Q: How does a nanobody grip a helical surface where acidic side chains lie among aromatic and aliphatic ones? It has to cover the greasy parts without stranding charges away from water. The target here is 2-hydroxychromene-2-carboxylate isomerase from Alphaproteobacteria.

Target sequence: MRKTIDYFFSPASGFTYLGHQALMSLAAEAGAMVRFHPMDIRKVYAEMGTTHPLEQCEARQSYRIEDQRRWARLRGLRMPPNPAHHPVDVRLPCRVILATGRLGLDQDAVTLACLRGVWAEGRNISDPGDLGEALRQIDLPAYDILHEAESEDVRDEADAVTQSAIEAEIFGSPTYVVDGERFWGQDRIEFMREKLLKAAA

Starting nanobody: EVQLVESGGGLVQPGGSLTLSCAASGFTVSRASLAWYRQAPGKKRELVAGILYSGYILYMDSVKGRFTISRDNAKNSVYLQMNSLRAEDTAVYYCATHIRRGKQLSKVWGQGTLVTVSS

A: All structures and binding outcomes here are computed predictions, not experimental measurements. Numbering runs sequentially along each chain rather than by an antibody scheme. Each variant is made from, and compared with, the baseline, meaning the best design so far.

Q: What does L34S do in the binder's CDR1?

A: L34 hydrogen-bonds through its backbone to target Y143. The variant scores far below the baseline, with no reliable binding pose. Serine keeps that backbone, so the loss may reflect poorer hydrophobic support within the nanobody.

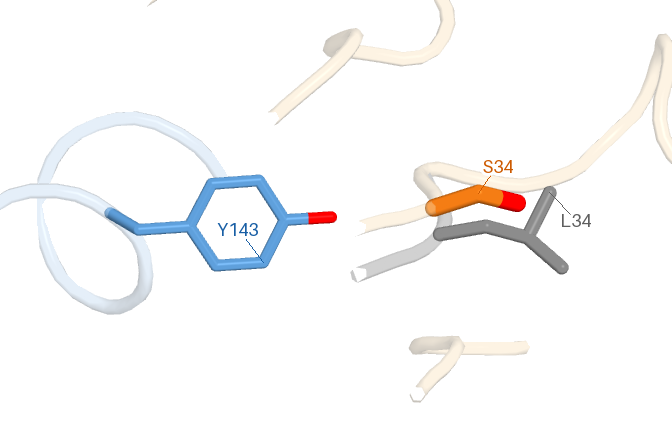
L34S is shown near target Y143, with the old side chain gray, the new one orange and the target blue. These views use one predicted model apiece and draw its polar contacts as dashes; only those that persist from model to model count as bonds in the text.

Q: And R100L, in CDR3?

A: R100 forms a salt bridge with target E148, though it also lies near the target's positive R102. Predicted binding is much weaker, and the complex is uncertain. The bridge probably matters more than any repulsion relieved.

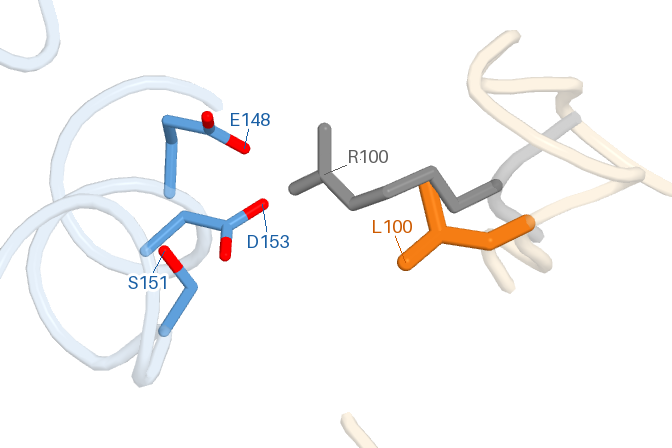
R100L is laid onto the baseline pose beside target E148, S151 and D153.

Q: What about H98N in the same loop?

A: H98 rests against target Y143 and H147 and hydrogen-bonds to D144. The calculation strongly disfavors this change and cannot place the binder confidently. Asparagine can form hydrogen bonds but presumably cannot replace the ring's packing.

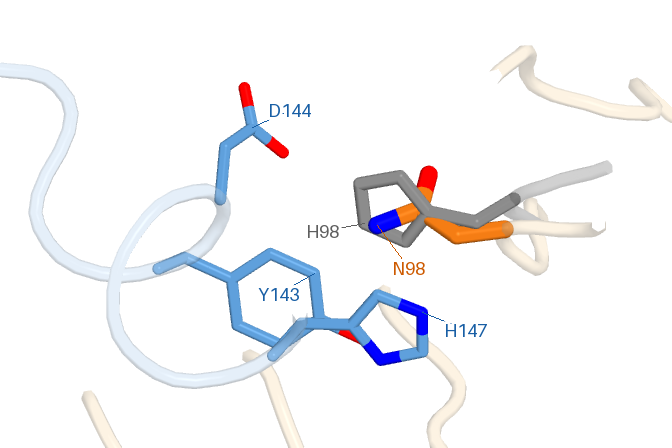
H98N appears with target Y143, D144 and H147.

Q: How does L34W fare?

A: This again replaces the leucine whose backbone bonds to target Y143. It scores far lower, without a dependable pose. With serine also disfavored, the position seems to need a hydrophobic side chain of moderate size.

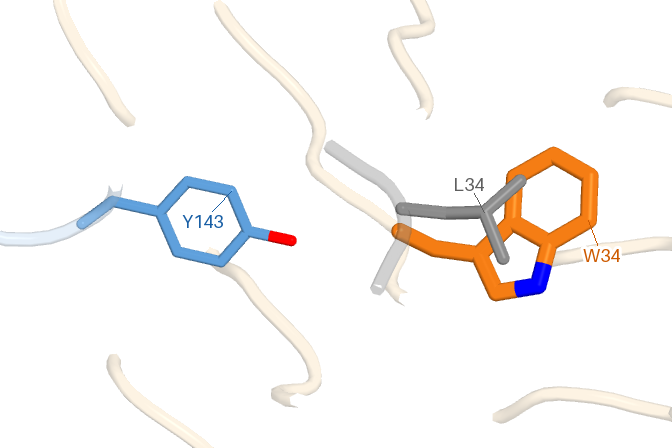
L34W is drawn beside target Y143.

Q: What if S33N is paired with Y59L in CDR2?

A: S33, in CDR1, touches and hydrogen-bonds to target Y143 and H147, while Y59's backbone bonds to target R136. Predicted binding is far weaker, and no clear interface emerges. Crowding at binder position 33 is plausible, but neither change is isolated.

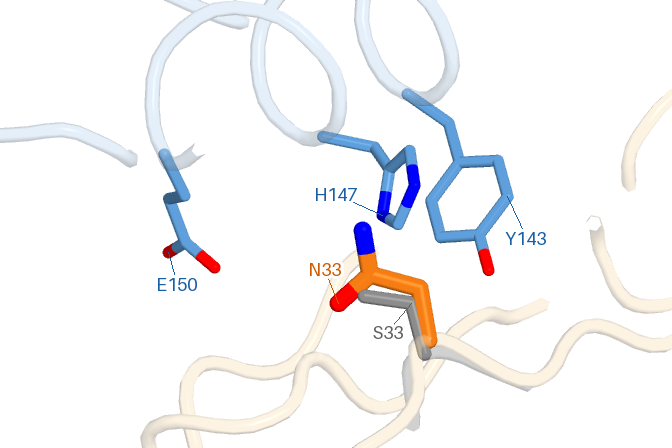
S33N is overlaid on the baseline pose with target Y143, H147 and E150.

Q: What happens with L52R?

A: This CDR2 leucine lies against target Y143, L146, H147 and E150. Arginine is heavily disfavored, leaving the docking unresolved. Burying a charge in this partly greasy patch likely costs more than nearby E150 could repay.

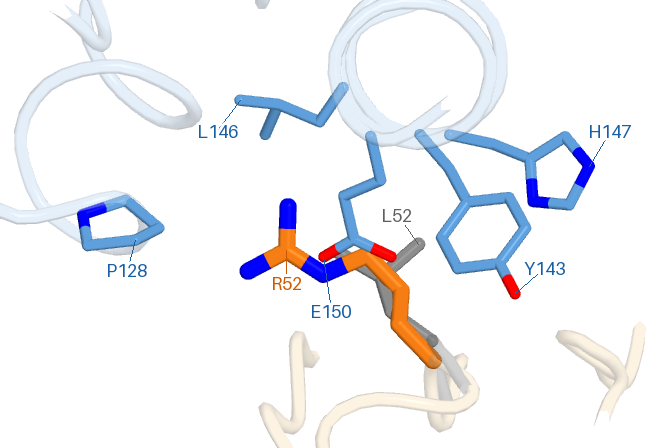
L52R is shown among target P128, Y143, L146, H147 and E150.

Q: And S54D, further along CDR2?

A: S54 hydrogen-bonds to target E150. The variant falls far below the baseline and has no trustworthy pose. Aspartate probably turns that bond into repulsion between carboxylates.

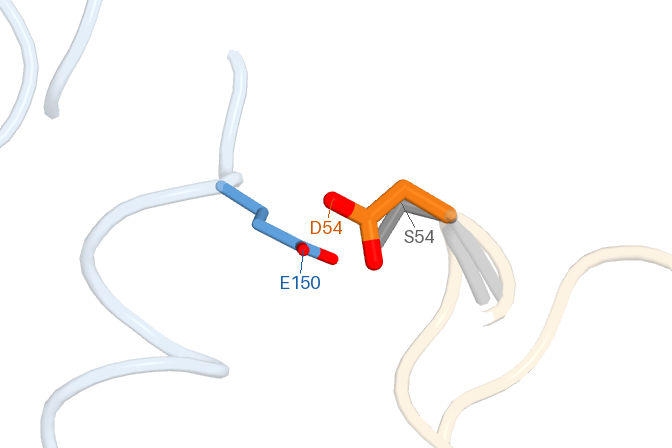
S54D is placed on the baseline pose next to target E150.

Q: What about Y56S together with H98Y?

A: Y56, in CDR2, touches target P128 and G129 and bonds to the latter's backbone. H98 contacts target Y143, D144 and H147. The pair scores about level with the baseline and is not kept. S56 touches only P128, while Y98 retains the histidine's partners and adds packing against D144. Binder I51 gains a backbone bond to Y143, so gains and losses may cancel.

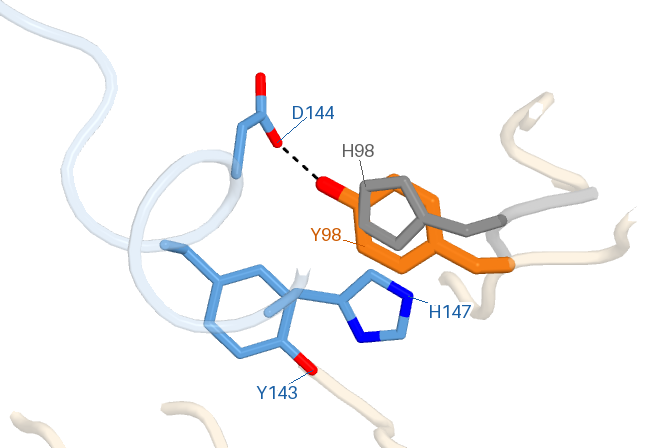
H98Y is pictured with target Y143, D144 and H147.

Q: How do A35Q and R100K do together?

A: A35, in CDR1, touches target Y143, and R100 pairs with target E148. The calculation strongly disfavors the combination and settles on no pose. Glutamine may crowd the tyrosine, or lysine may bridge less well despite keeping the charge.

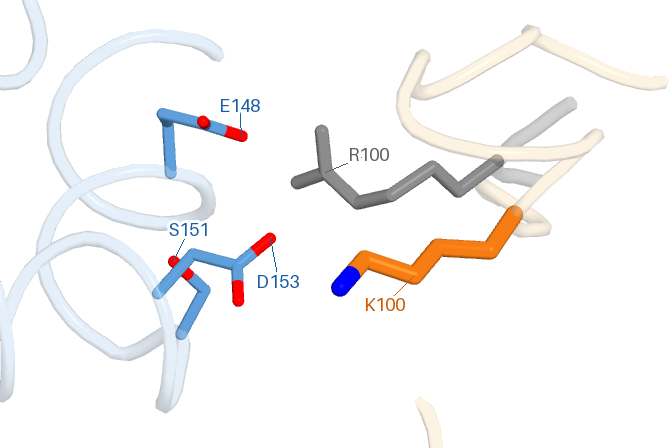
R100K is superimposed on the baseline pose near target E148, S151 and D153.

Q: And H98Y alone?

A: The histidine sits against target Y143 and H147 and bonds to D144. Predicted binding is weaker with tyrosine, and the pose is unreliable. The contacts do not explain why it is tolerated alongside Y56S.

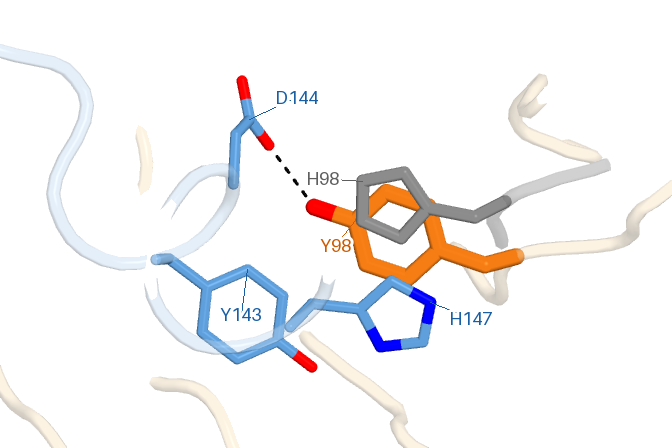
H98Y is shown by target Y143, D144 and H147.

Q: What does Y53H do in CDR2?

A: Y53 leans on target E150 and bonds to its backbone. This variant scores above the baseline and replaces it. H53 still touches and hydrogen-bonds to E150, while binder Y56 loses its contacts with target G129. The smaller polar ring may fit the glutamate better.

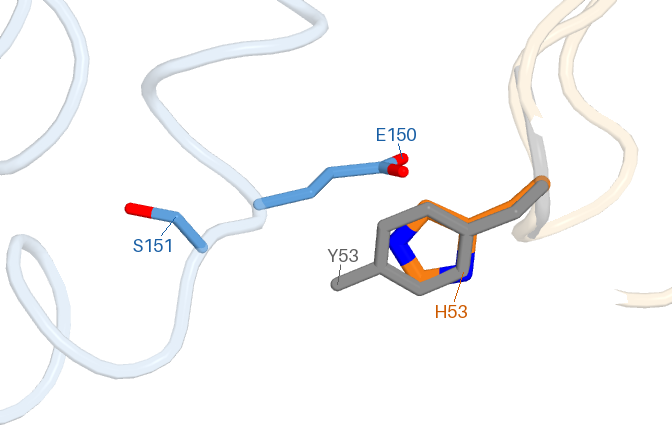
Y53H appears beside target E150 and S151.

Q: What about A35E with Y56K?

A: A35 touches target Y143, and Y56 now touches just target P128. Predicted binding is much weaker, with no credible complex. A carboxylate pressed against the tyrosine could be costly, though the lysine may contribute.

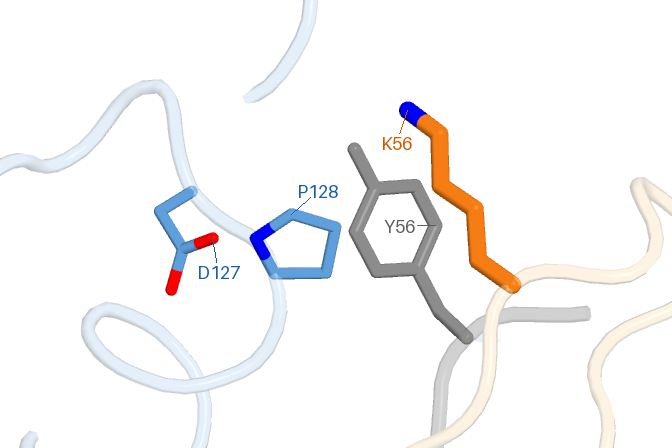
Y56K is drawn with target D127 and P128.

Q: And L34V with Y56S?

A: L34 supplies a backbone bond to target Y143, and Y56 rests on target P128. The calculation favors the pair, so both join Y53H in the baseline. V34 and S56 keep those same contacts, leaving the gain unexplained. Valine fits the idea of a moderate hydrophobe, but neither change can take sole credit.

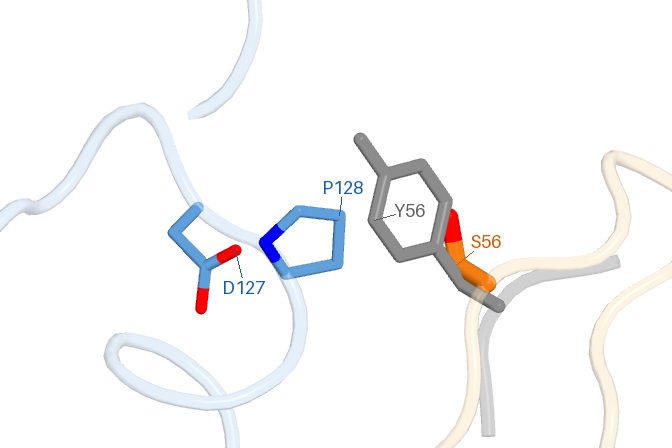
Y56S is shown near target D127 and P128.

Q: How about I51W and S54K, both in CDR2?

A: I51 only grazes target Y143, while S54 bonds to target E150 through backbone and side chain. The variant scores below the baseline. W51 makes a backbone bond to Y143, and K54 keeps the backbone bond to E150, lies against it and forms a salt bridge with target E152. However, the serine hydroxyl is gone, and binder S33 loses its bond and packing with Y143. Those losses may outweigh the additions.

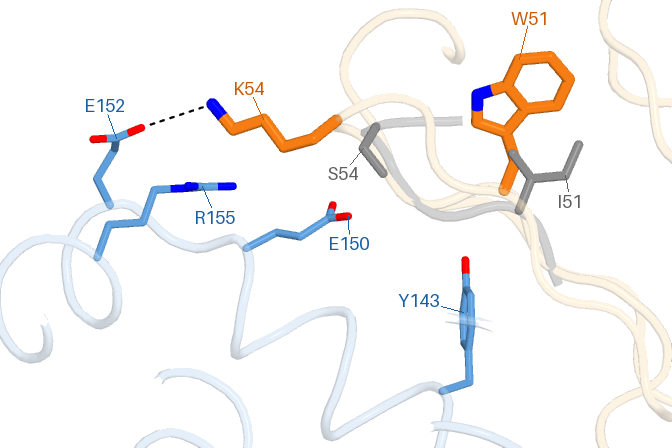
S54K and I51W appear with target Y143, E150, E152 and R155.

Q: What does L58F do?

A: This CDR2 leucine contacts target Y143 and L146. Predicted binding is much stronger, and the change enters the baseline. F58 keeps both partners and reaches target P128, which binder S56 releases. In the framework, L47 gains contact with target A142, and M60 with target G132 and E133. The broader ring probably fills the hydrophobic patch and seats the framework closer.

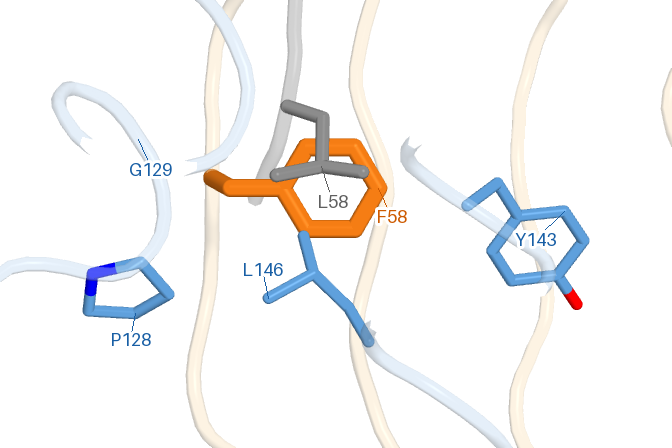
L58F is shown among target P128, G129, Y143 and L146.

Q: What about L52N with H53Y?

A: L52 touches target Y143, L146 and E150, and H53 meets E150 through packing and a backbone bond. The pair scores far below the baseline, with no assured pose. It reverses a favored change and puts a polar group on a greasy patch, and either could contribute.

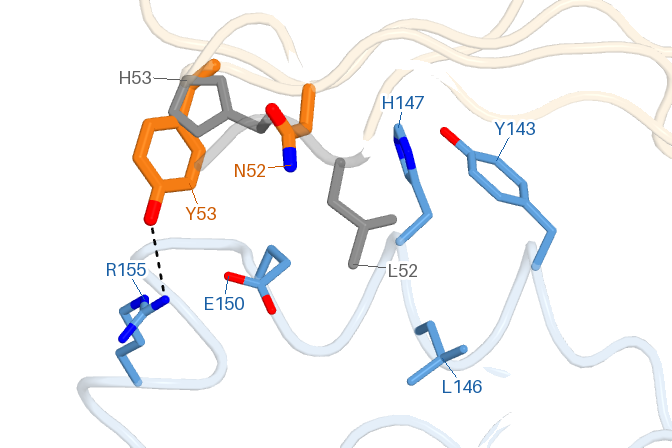
H53Y and L52N are drawn with target Y143, L146, H147, E150 and R155.

Q: And S33M with K107R?

A: S33 engages target Y143 and H147. K107, in CDR3, touches target Y143 and forms a salt bridge with D144. The combination is strongly disfavored, and its placement is uncertain. Methionine may be too bulky and lacks serine's hydroxyl, but arginine's effect cannot be separated.

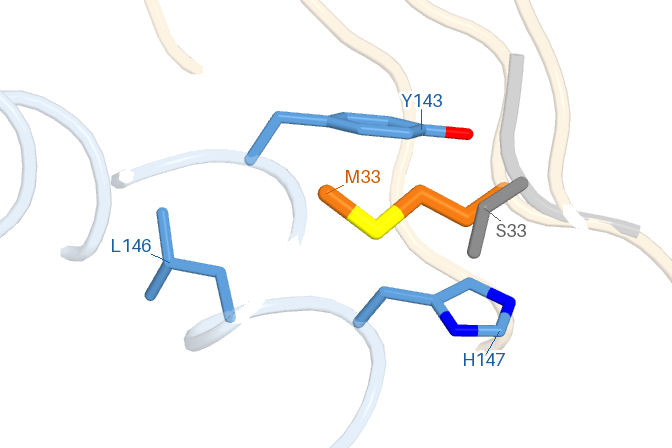
S33M appears beside target Y143, L146 and H147.

Q: Which design scores best overall?

A: The one carrying L34V, Y53H, Y56S and L58F scores far above the start and has a confidently predicted interface.

Its sequence is: EVQLVESGGGLVQPGGSLTLSCAASGFTVSRASVAWYRQAPGKKRELVAGILHSGSIFYMDSVKGRFTISRDNAKNSVYLQMNSLRAEDTAVYYCATHIRRGKQLSKVWGQGTLVTVSS

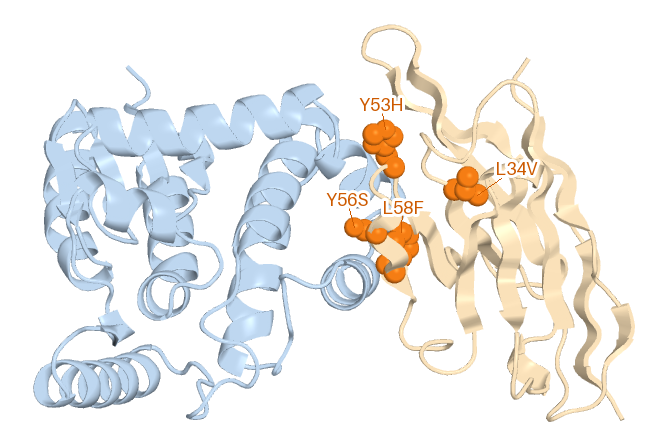
The whole final complex shows the target in pale blue, the binder in pale orange and the changed side chains as orange spheres.

Q: So what does this target want from a binder?

A: The predictions favor surrounding target Y143 with binder S33, A35, Y37, L47, L52, F58, H98 and K107. Leucine at 52 and phenylalanine at 58 also cover target L146, with the phenylalanine giving the largest predicted gain. Position 34 appears to suit a moderate aliphatic side chain, and histidine at 98 is favored over either single replacement.

Around that center, the predictions favor polar partners for the target's acids: binder H53 and S54 for E150, R100 for E148 and K107 for D144. They argue against arginine at 52, an acid at 54, leucine at 100, and serine or tryptophan at 34. Keeping binder positions 33 and 35 small also looks prudent, although that inference rests on paired changes.